Student: Which surface of the target does this binder cover?

Tutor: It covers a patch of beta strands and loops near the N-terminus of a FecR domain-containing protein from Acetobacter. The binder pairs a strand with an exposed strand edge and lays a helix over the neighbouring side chains. All structures and binding effects here are computed, not measured.

Student: The target sequence is: MPEKMHDHFVMRHRGRQAPQQYVWNGNRVTVDARSGAYFSSSKTKNIMQVADGRIGMEIQRNQTWISAGALKLAGKNANFDIKLQGQTVILSLYAGTMNWLREAQHHAITSPQVFHFSKRKSDSSELIKSHPLTGDASLVQQAWRNGQIILNNSTLQAAVEEFNQYSDTQCLISSNSLNQRKISGSFDLLKIKDFAQAVSFLLGCKTKYEKGKIVFYV

The starting 64-residue minibinder is: MSRREIEEGIFEVREILREFEKNGSPEPFSFEVGDFEIEFGKGSRSKTVREILEALLRWLENRL

Co-folded model of the target and the binder:
């Protein structure tokens, strides 16, 4: 017999805004900029269907089914991010265990790991690659949930890409020699000007405004 | 979001929470402030709606 569903809602962030945290049936859910998902629940389970972007979730004791593209997962006590990026679904599993639902099979996956799945159109997703999260990587990857970007010997190119996710004012690197320069620090993801000042100070490069952008150069 | 949009959002969320306390579970509705959107469907529990709106209110107040 079909189980009655309740708690039907859609949540979307259309723009470049700070991630927002919610509590739903005792689970913490974080919705990133330009992200969205559909949520529903019954007495026995929660359902989250990720439509776009990145969602973070801490499942406490409730059985939760998750879908993103063709990827289907189930978890009861897990902490993860799920991100739709192009033709890929990226699952960062920080704690606990989840089941990857492949056709008629349940495949246990363990933490701490990052998994890359294809969004393939067919009946199931395909695992492309996975790698463990070592050292402080779990903390660094979760920082966005609390409004922070943590750079740990990151390239300037990667840092700029991350900050640009949250700002209408975009950073651009015009001198190729700066792309691979390394920077470390902890920043508020909404304060791109503070980041730009830190880059100039730490790397000894210059900044300028050009057509509404912050440009790094030598 | 401009300060004006934040203040309008805060006012709207407070009005919804006040109405919800008086009247209980409403018909399906949607809410927008800036680029944020939430849409509640039929059958959503009042506790779920309240918890989500209260989290949004706190978020808006922290950005003021």
């Amino acid at each position: 017999m079909p189980e009655k569903m309740h708690d039907h809602f859609v949540m979307r962030h259309r723009g470049r805004q700070a991630p927002q945290q919610y509590v739903w049936n005792g689970n913490r859910v974080t919705v990133d900029a330009r992200s969205g998902a559909y949520f529903s629940s019954s007495k026995t389970k929660n359902i989250m269907q990720v439509a776009d972007g990145r969602i973070g979730m801490e499942i406490q004791r409730n059985q939760t089914w998750i879908s993103a593209g063709a990827l289907k997962l189930a978890g009861k006590n897990a902490n993860f991010d799920i991100k739709l990026q192009g033709q890929t679904v990226i699952l960062s599993l920080y704690a606990g265990t989840m089941n990857w639902l492949r056709e008629a099979q349940h495949h246990a996956i363990t933490s701490p790991q990052v998994f890359h799945f294809s969004k393939r159109k067919s009946d199931s997703s395909e695992l492309i690659k996975s790698h463990p999260l070592t050292g402080d990587a779990s903390l660094v990857q979760q920082a966005w949930r609390n409004g922070q970007i943590i750079l740990n010997n990151s390239t300037l190119q990667a840092a700029v890409e991350e900050f640009n996710q949250y700002s209408d004012t975009q950073c651009l690197i015009s001198s190729n020699s700066l792309n691979q320069r390394k920077i470390s620090g902890s920043f508020d993801l909404l304060k791109i000007k503070d980041f730009a000042q830190a880059v100039s100070f730490l790397l000894g490069c210059k900044t300028k405004y050009e057509k509404g952008k912050i440009v790094f150069y030598v | 979001m401009s300060r004006r949009e934040i203040e309008e959002g805060i006012f709207e969320v407070r009005e919804i929470l006040r109405e919800f306390e008086k009247n209980g579970s409403p018909e399906p509705f949607s809410f927008e402030v800036g680029d944020f959107e939430i849409e509640f469907g039929k059958g959503s529990r009042s506790k779920t709606v309240r918890e989500i709106l209260e989290a949004l209110l706190r978020w808006l107040e922290n950005r003021l």

How do they meet?

Tutor: Binder residues 35, 37, 39 and 41 form backbone hydrogen bonds with target R14, R12, V10 and H8, respectively. The binder's second helix lies over target F9, M11 and Y22, and the loop before it meets target D7.

Student: What do the binder mutations F40L and E51M do together?

Tutor: Predicted binding is greatly reduced. In the starting design, F40 rests against target F9, while E51 only grazes target V23 and N25. The variant has no reliably modelled placement, so its contacts cannot be read. Losing an aromatic partner for F9 may matter, but the two mutations cannot be separated.

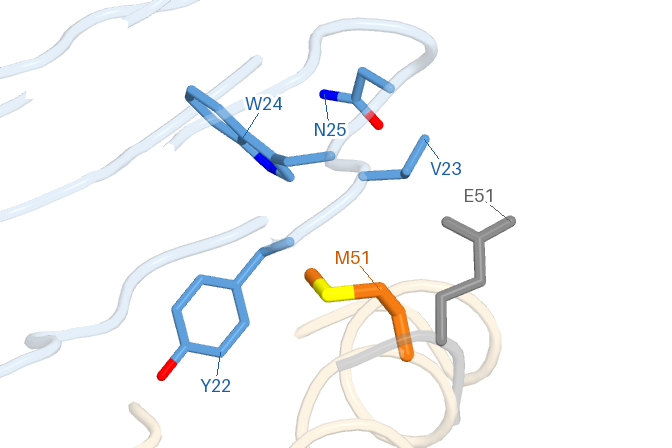
E51M is shown near target Y22, V23, W24 and N25, with the old side chain gray, the new one orange and target residues blue. In every panel, a dashed line is a polar contact in that particular model; the text counts only contacts that most of the models share.

Student: What about S44I, in the binder's loop?

Tutor: It outperforms the start in silico and becomes the working design. Serine hydrogen-bonds to the backbone of target H8, whereas isoleucine packs against target D7 and F9. Covering the F9 ring with a hydrophobic side chain seems worth more than that bond, even though binder E37 also stops packing against target R14.

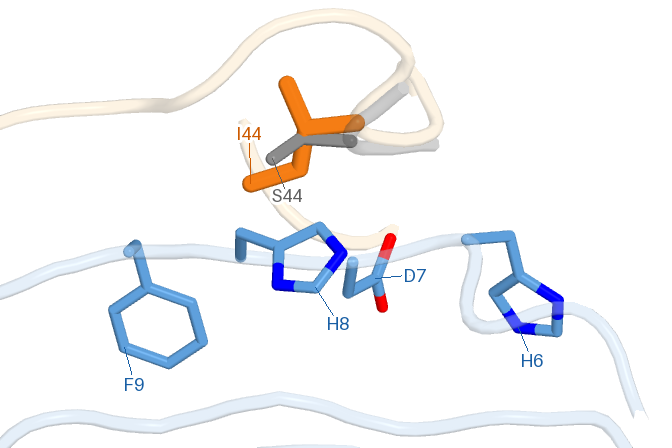
S44I is shown with target H6, D7, H8 and F9.

Student: And A55S, in the second helix?

Tutor: Predicted binding is improved, so S55 joins the working design. Serine keeps alanine's contact with target Y22 and adds a hydrogen bond to the backbone of target V23. Binder E51 now lies against target V23 and W24 and bonds to the N25 backbone, while binder W59 loses touch with target Q17. A small hydroxyl probably suits a spot so near the target's main chain.

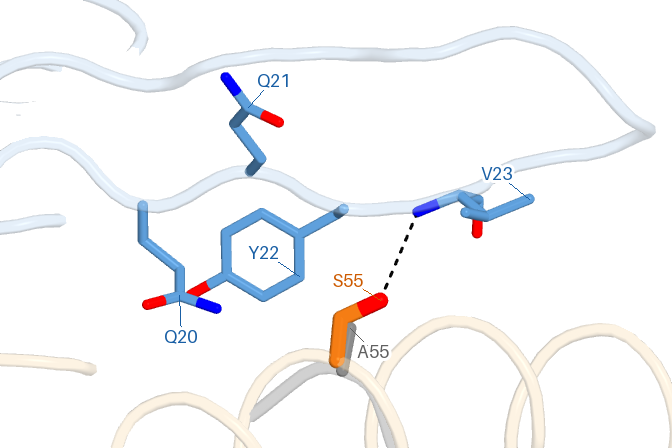
A55S is shown with target Q20, Q21, Y22 and V23.

Student: How does E37Q with E51K fare?

Tutor: It is inferior by the score. Q37 keeps the strand pairing but exchanges salt bridges with target R12 and R14 for a hydrogen bond to R14. K51 only brushes target V23, giving up glutamate's packing and its bond to the N25 backbone. Either loss could contribute, and both glutamates stay.

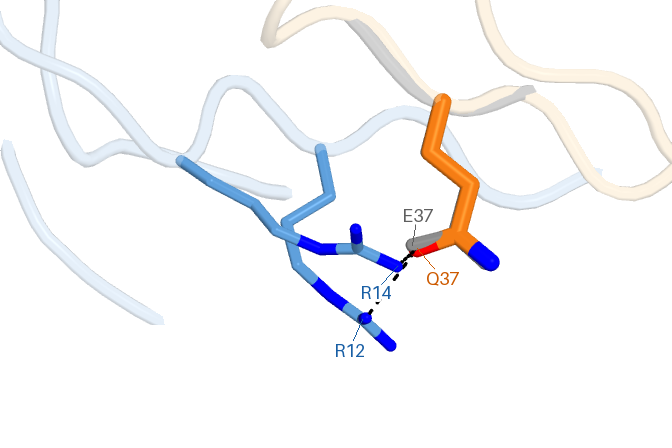
E37Q is shown with target R12 and R14.

Student: What happens with R45N, E51N and S55M?

Tutor: The variant underperforms in silico and is dropped. N45 retains a backbone bond to target D7 but lacks arginine's salt bridge to it and hydrogen bond to target N25. N51 bonds to the target's V23 backbone in place of glutamate's wider contacts. M55 touches target M11, Q20 and Y22, but cannot make serine's hydrogen bond. The added packing apparently fails to offset the combined losses.

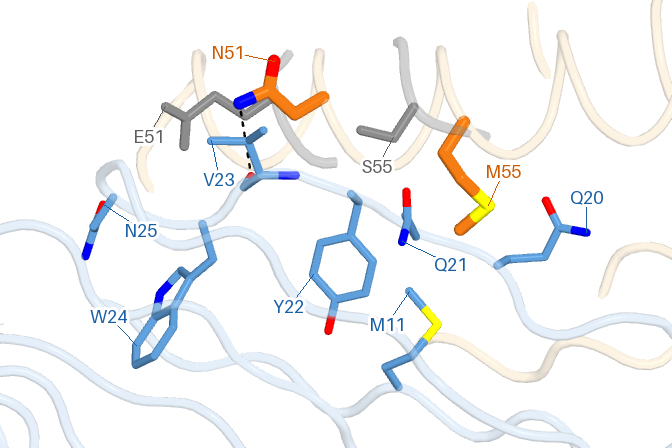
S55M and E51N are shown with target M11 and Q20 through N25.

Student: Does K42R, in the loop, change anything?

Tutor: Predicted binding is essentially unchanged. Neither lysine nor arginine makes a lasting contact with the target here, and the charge is the same. The working design keeps K42.

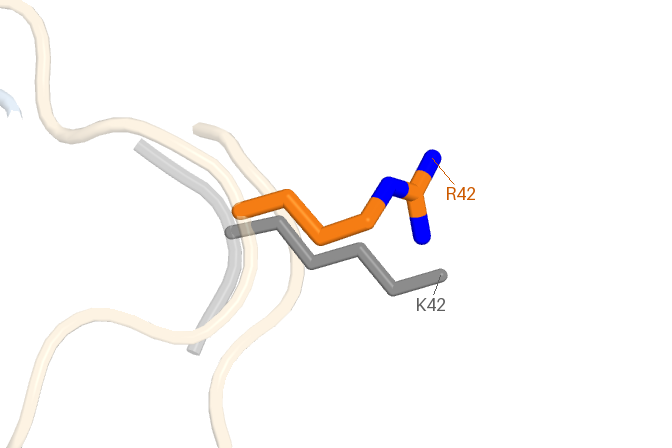
K42R is shown, with no target residue near enough to draw.

Student: What of R45Y, T48A and S55W together?

Tutor: This variant is far inferior by the score and is discarded. It yields no trustworthy arrangement of the complex. The mutations remove the R45 salt bridge and T48 hydrogen bond to target D7, and put a bulky ring where serine fits beside target Y22. Lost bonds and crowding are both plausible causes.

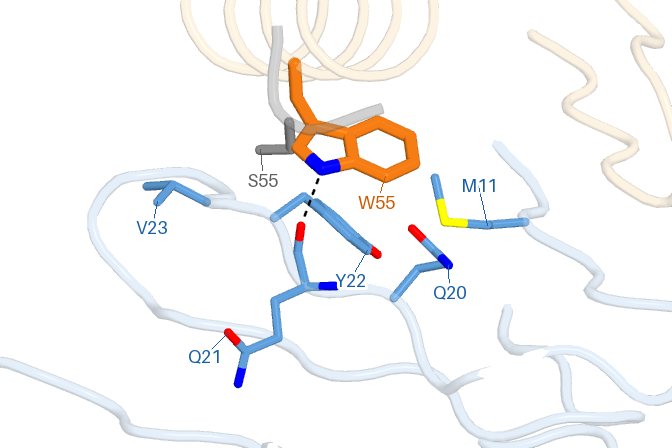
S55W is shown with target M11 and Q20 through V23.

Student: And F36I, E37R and W59N?

Tutor: Predicted binding is improved, and all three enter the working design. I36 packs on target H13 and Q20, as phenylalanine does. R37 keeps the backbone pairing but loses both salt bridges. Where tryptophan simply leans on target Q20, N59 also hydrogen-bonds to it and to the Q21 backbone. Binder I52 gains contact with target W24. Asparagine's amide looks well matched to this polar patch, though no mutation can be credited alone.

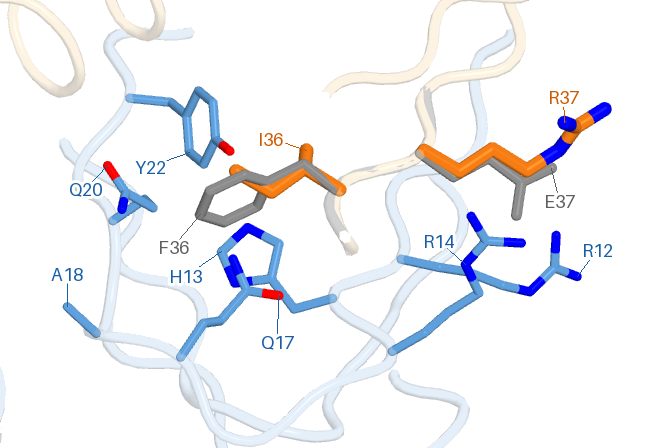
F36I and E37R are shown with target R12, H13, R14, Q17, A18, Q20 and Y22.

Student: How do E39W, E51F and N59H compare with that?

Tutor: Together they underperform badly in silico, so none is kept. W39 preserves the strand pairing and spreads over target H8, F9 and V10, but gives up a salt bridge to target R12. F51 hardly reaches target V23 and loses the bonds to the N25 and G26 backbone. H59 holds target Q20 but not the Q21 backbone. Extra aromatic surface seems a poor exchange for these polar links.

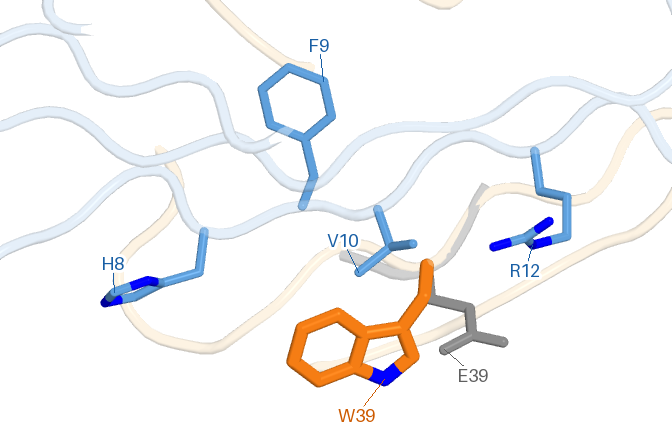
E39W is shown with target H8, F9, V10 and R12.

Student: What about G41K, just after the binder's pairing strand?

Tutor: It is about level by the score, and glycine stays. Lysine keeps the backbone bond to target H8 and adds packing against that residue, while binder I52 loses contact with target M11. There seems to be room for a side chain, but no net reward.

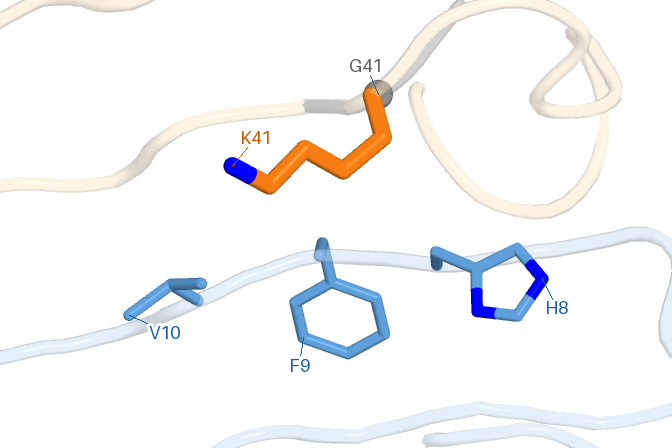
G41K is shown with target H8, F9 and V10.

Student: What comes of V49A with L56Q, both in the second helix?

Tutor: The pair is superior by the score and is carried forward. Position 49 has no persistent target contact either way. Leucine at 56 only skims target Y22, whereas glutamine packs against it and hydrogen-bonds to both Y22 and Q20. Binder I38 also gains contact with Y22, although binder E32 loses its salt bridge to target R14 and E51 its bond to target G26. Q56 is the likelier contributor, but V49A could act indirectly.

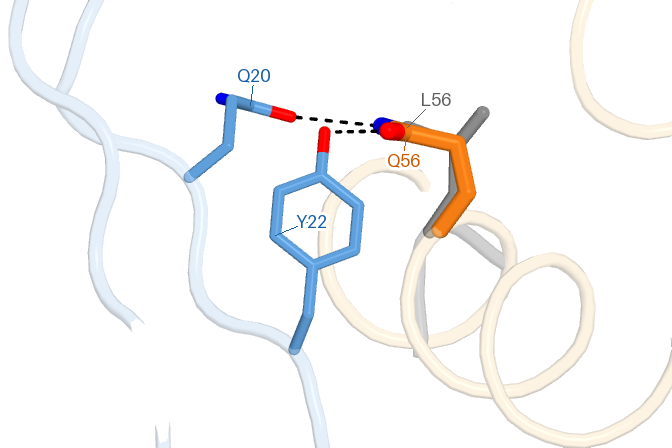
L56Q is shown with target Q20 and Y22.

Student: And if Q56I is made on its own?

Tutor: Predicted binding is reduced, so glutamine remains. Isoleucine still touches target Y22 but can form neither hydrogen bond. Binder I36, I38 and I52 also lose contacts, and R37 comes close to the like-charged target R14. This single change supports the inference that position 56 benefits from a polar group reaching Q20 and Y22.

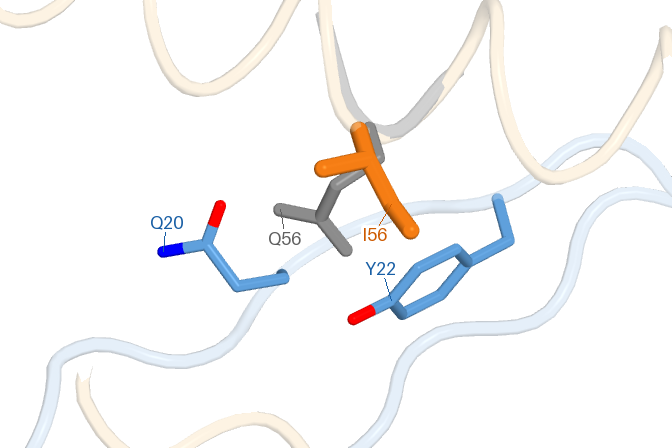
Q56I is shown with target Q20 and Y22.

Student: What does the reversal R37E do?

Tutor: It performs about equally in silico, and R37 is retained. Glutamate restores the salt bridges to target R12 and R14, and the backbone pairing persists. Exposed salt bridges often yield little because water competes for the charges. This also suggests that the earlier three-mutation gain owes more to F36I or W59N than to E37R.

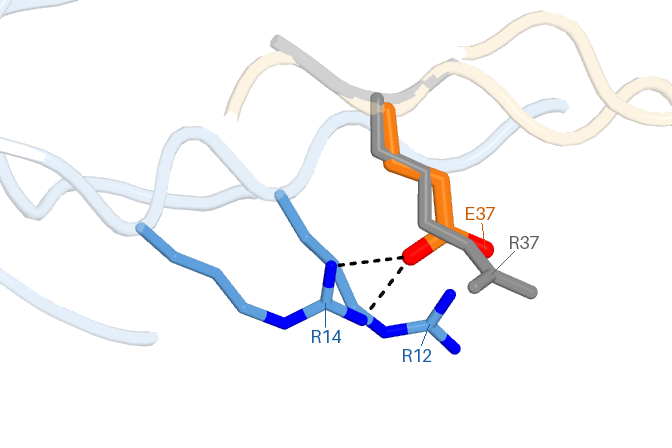
R37E is shown with target R12 and R14.

Student: Suppose R37E is combined with E15K and G41K?

Tutor: Predicted binding shows no clear change, and the working design stands. E37 forms both salt bridges and packs on target R12, K41 leans on target H8, and binder R45 picks up target H6. Position 15, in the first helix, stays out of the interface. Additional contacts do not necessarily improve the prediction.

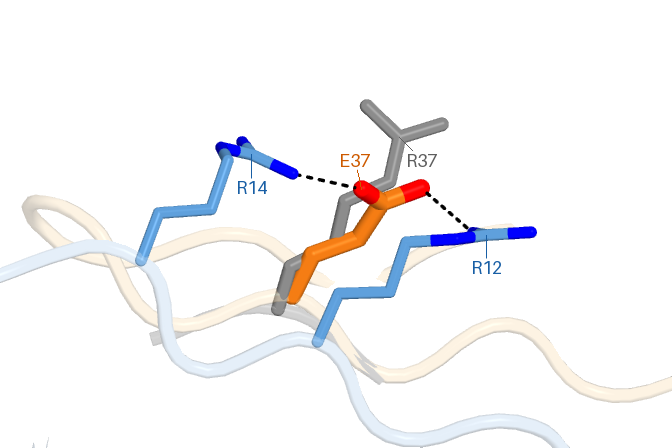
R37E is shown beside the target's R12 and R14.

Student: How about R4E, also in the first helix?

Tutor: The two are comparable by the score, so R4 stays. Neither residue engages the target consistently, which probably explains why reversing the charge matters so little.

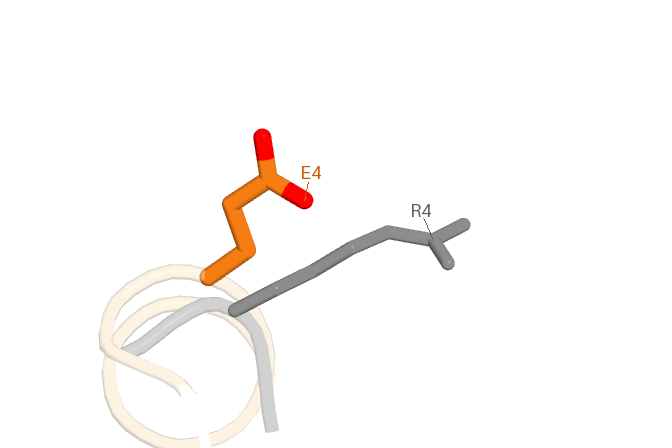
R4E is shown, with no target residue within drawing range.

Student: What is the result of I44F with T48L?

Tutor: It underperforms in silico and is set aside. F44 adds target H8 to isoleucine's contacts. L48 touches target D7 and N25 but loses threonine's hydrogen bond to D7 and its packing on F9. Farther along the helix, binder I52 loses target M11 and W24, and N59 loses its bond to target Q20. The larger pair may nudge the helix out of position.

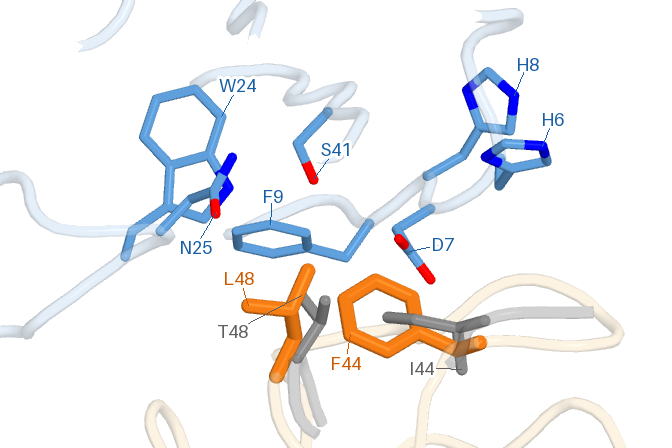
I44F and T48L are shown with target H6 through F9, W24, N25 and S41.

Student: And R63L, at the end of that helix?

Tutor: Predicted binding is effectively unchanged, and arginine is kept. Both side chains make only glancing contact with target A18 and L190, so this position appears peripheral.

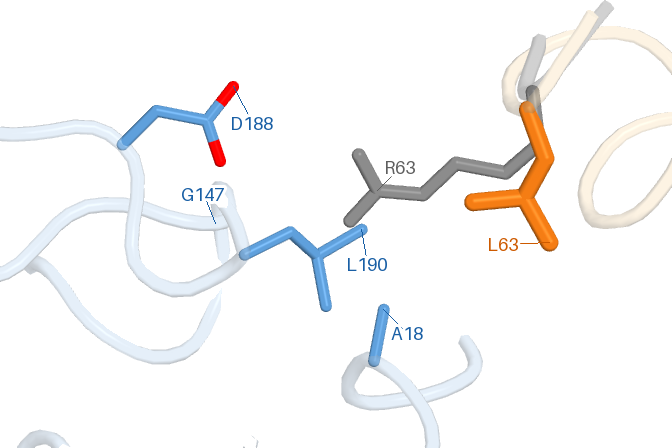
R63L is shown with target A18, G147, D188 and L190.

Student: What do E12R, E51D and N59H do?

Tutor: The variant is inferior by the score and is not adopted. Binder position 12 has no stable target contact before or after. D51 keeps glutamate's charge but scarcely touches target V23, losing W24 and the bond to the N25 backbone, which suggests that reach matters. H59 again keeps target Q20 but loses Q21. Binder I36, I38 and I52 shed contacts too, although E32 regains its salt bridge to target R14.

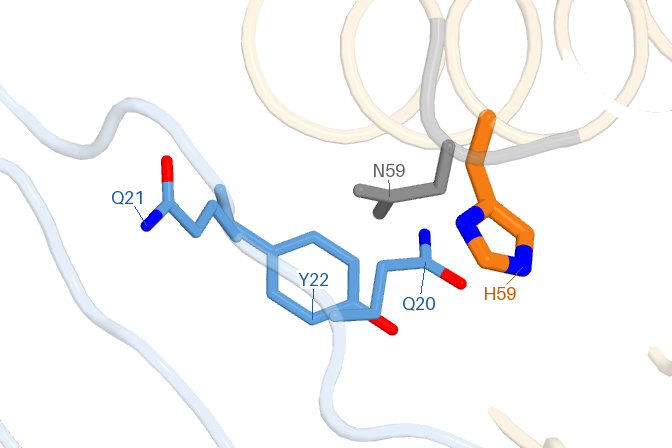
N59H is shown with target Q20, Q21 and Y22.

Student: Which design comes out best overall?

Tutor: It is the working design carrying F36I, E37R, S44I, V49A, A55S, L56Q and W59N. It far outperforms the start in silico, and its interface is predicted with confidence.

Its sequence is: MSRREIEEGIFEVREILREFEKNGSPEPFSFEVGDIRIEFGKGIRSKTAREILESQLRNLENRL

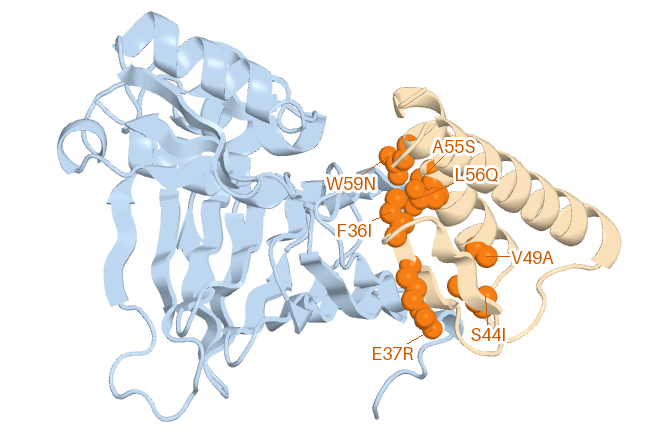
The final complex is shown with the target pale blue, the binder pale orange and the side chains that differ from the start as orange spheres.

Student: So what does this target want from a binder?

Tutor: The predictions favor a strand paired through binder positions 35, 37, 39 and 41, where the backbone seems to matter more than the charge at 37. Beside it, they favor hydrophobic side chains, with F40, I44 and I52 on target F9, and I38 and I52 on target M11 and Y22. Binder R45 and T48 supply polar partners for target D7.

Along target Q20 to N25, they favor hydrogen-bonding side chains of suitable length: a small serine at 55, glutamine at 56, asparagine at 59 and glutamate at 51. The evidence is most direct for 44, 55 and 56, since 51 and 59 change only alongside other positions.

The predictions argue against giving up the hydrogen bonds at 56 and, less certainly, against bulk at 48 or 55, removing the partners of D7, or replacing E51. Changes tried at binder positions 4, 15, 42 and 63 offer no predicted benefit.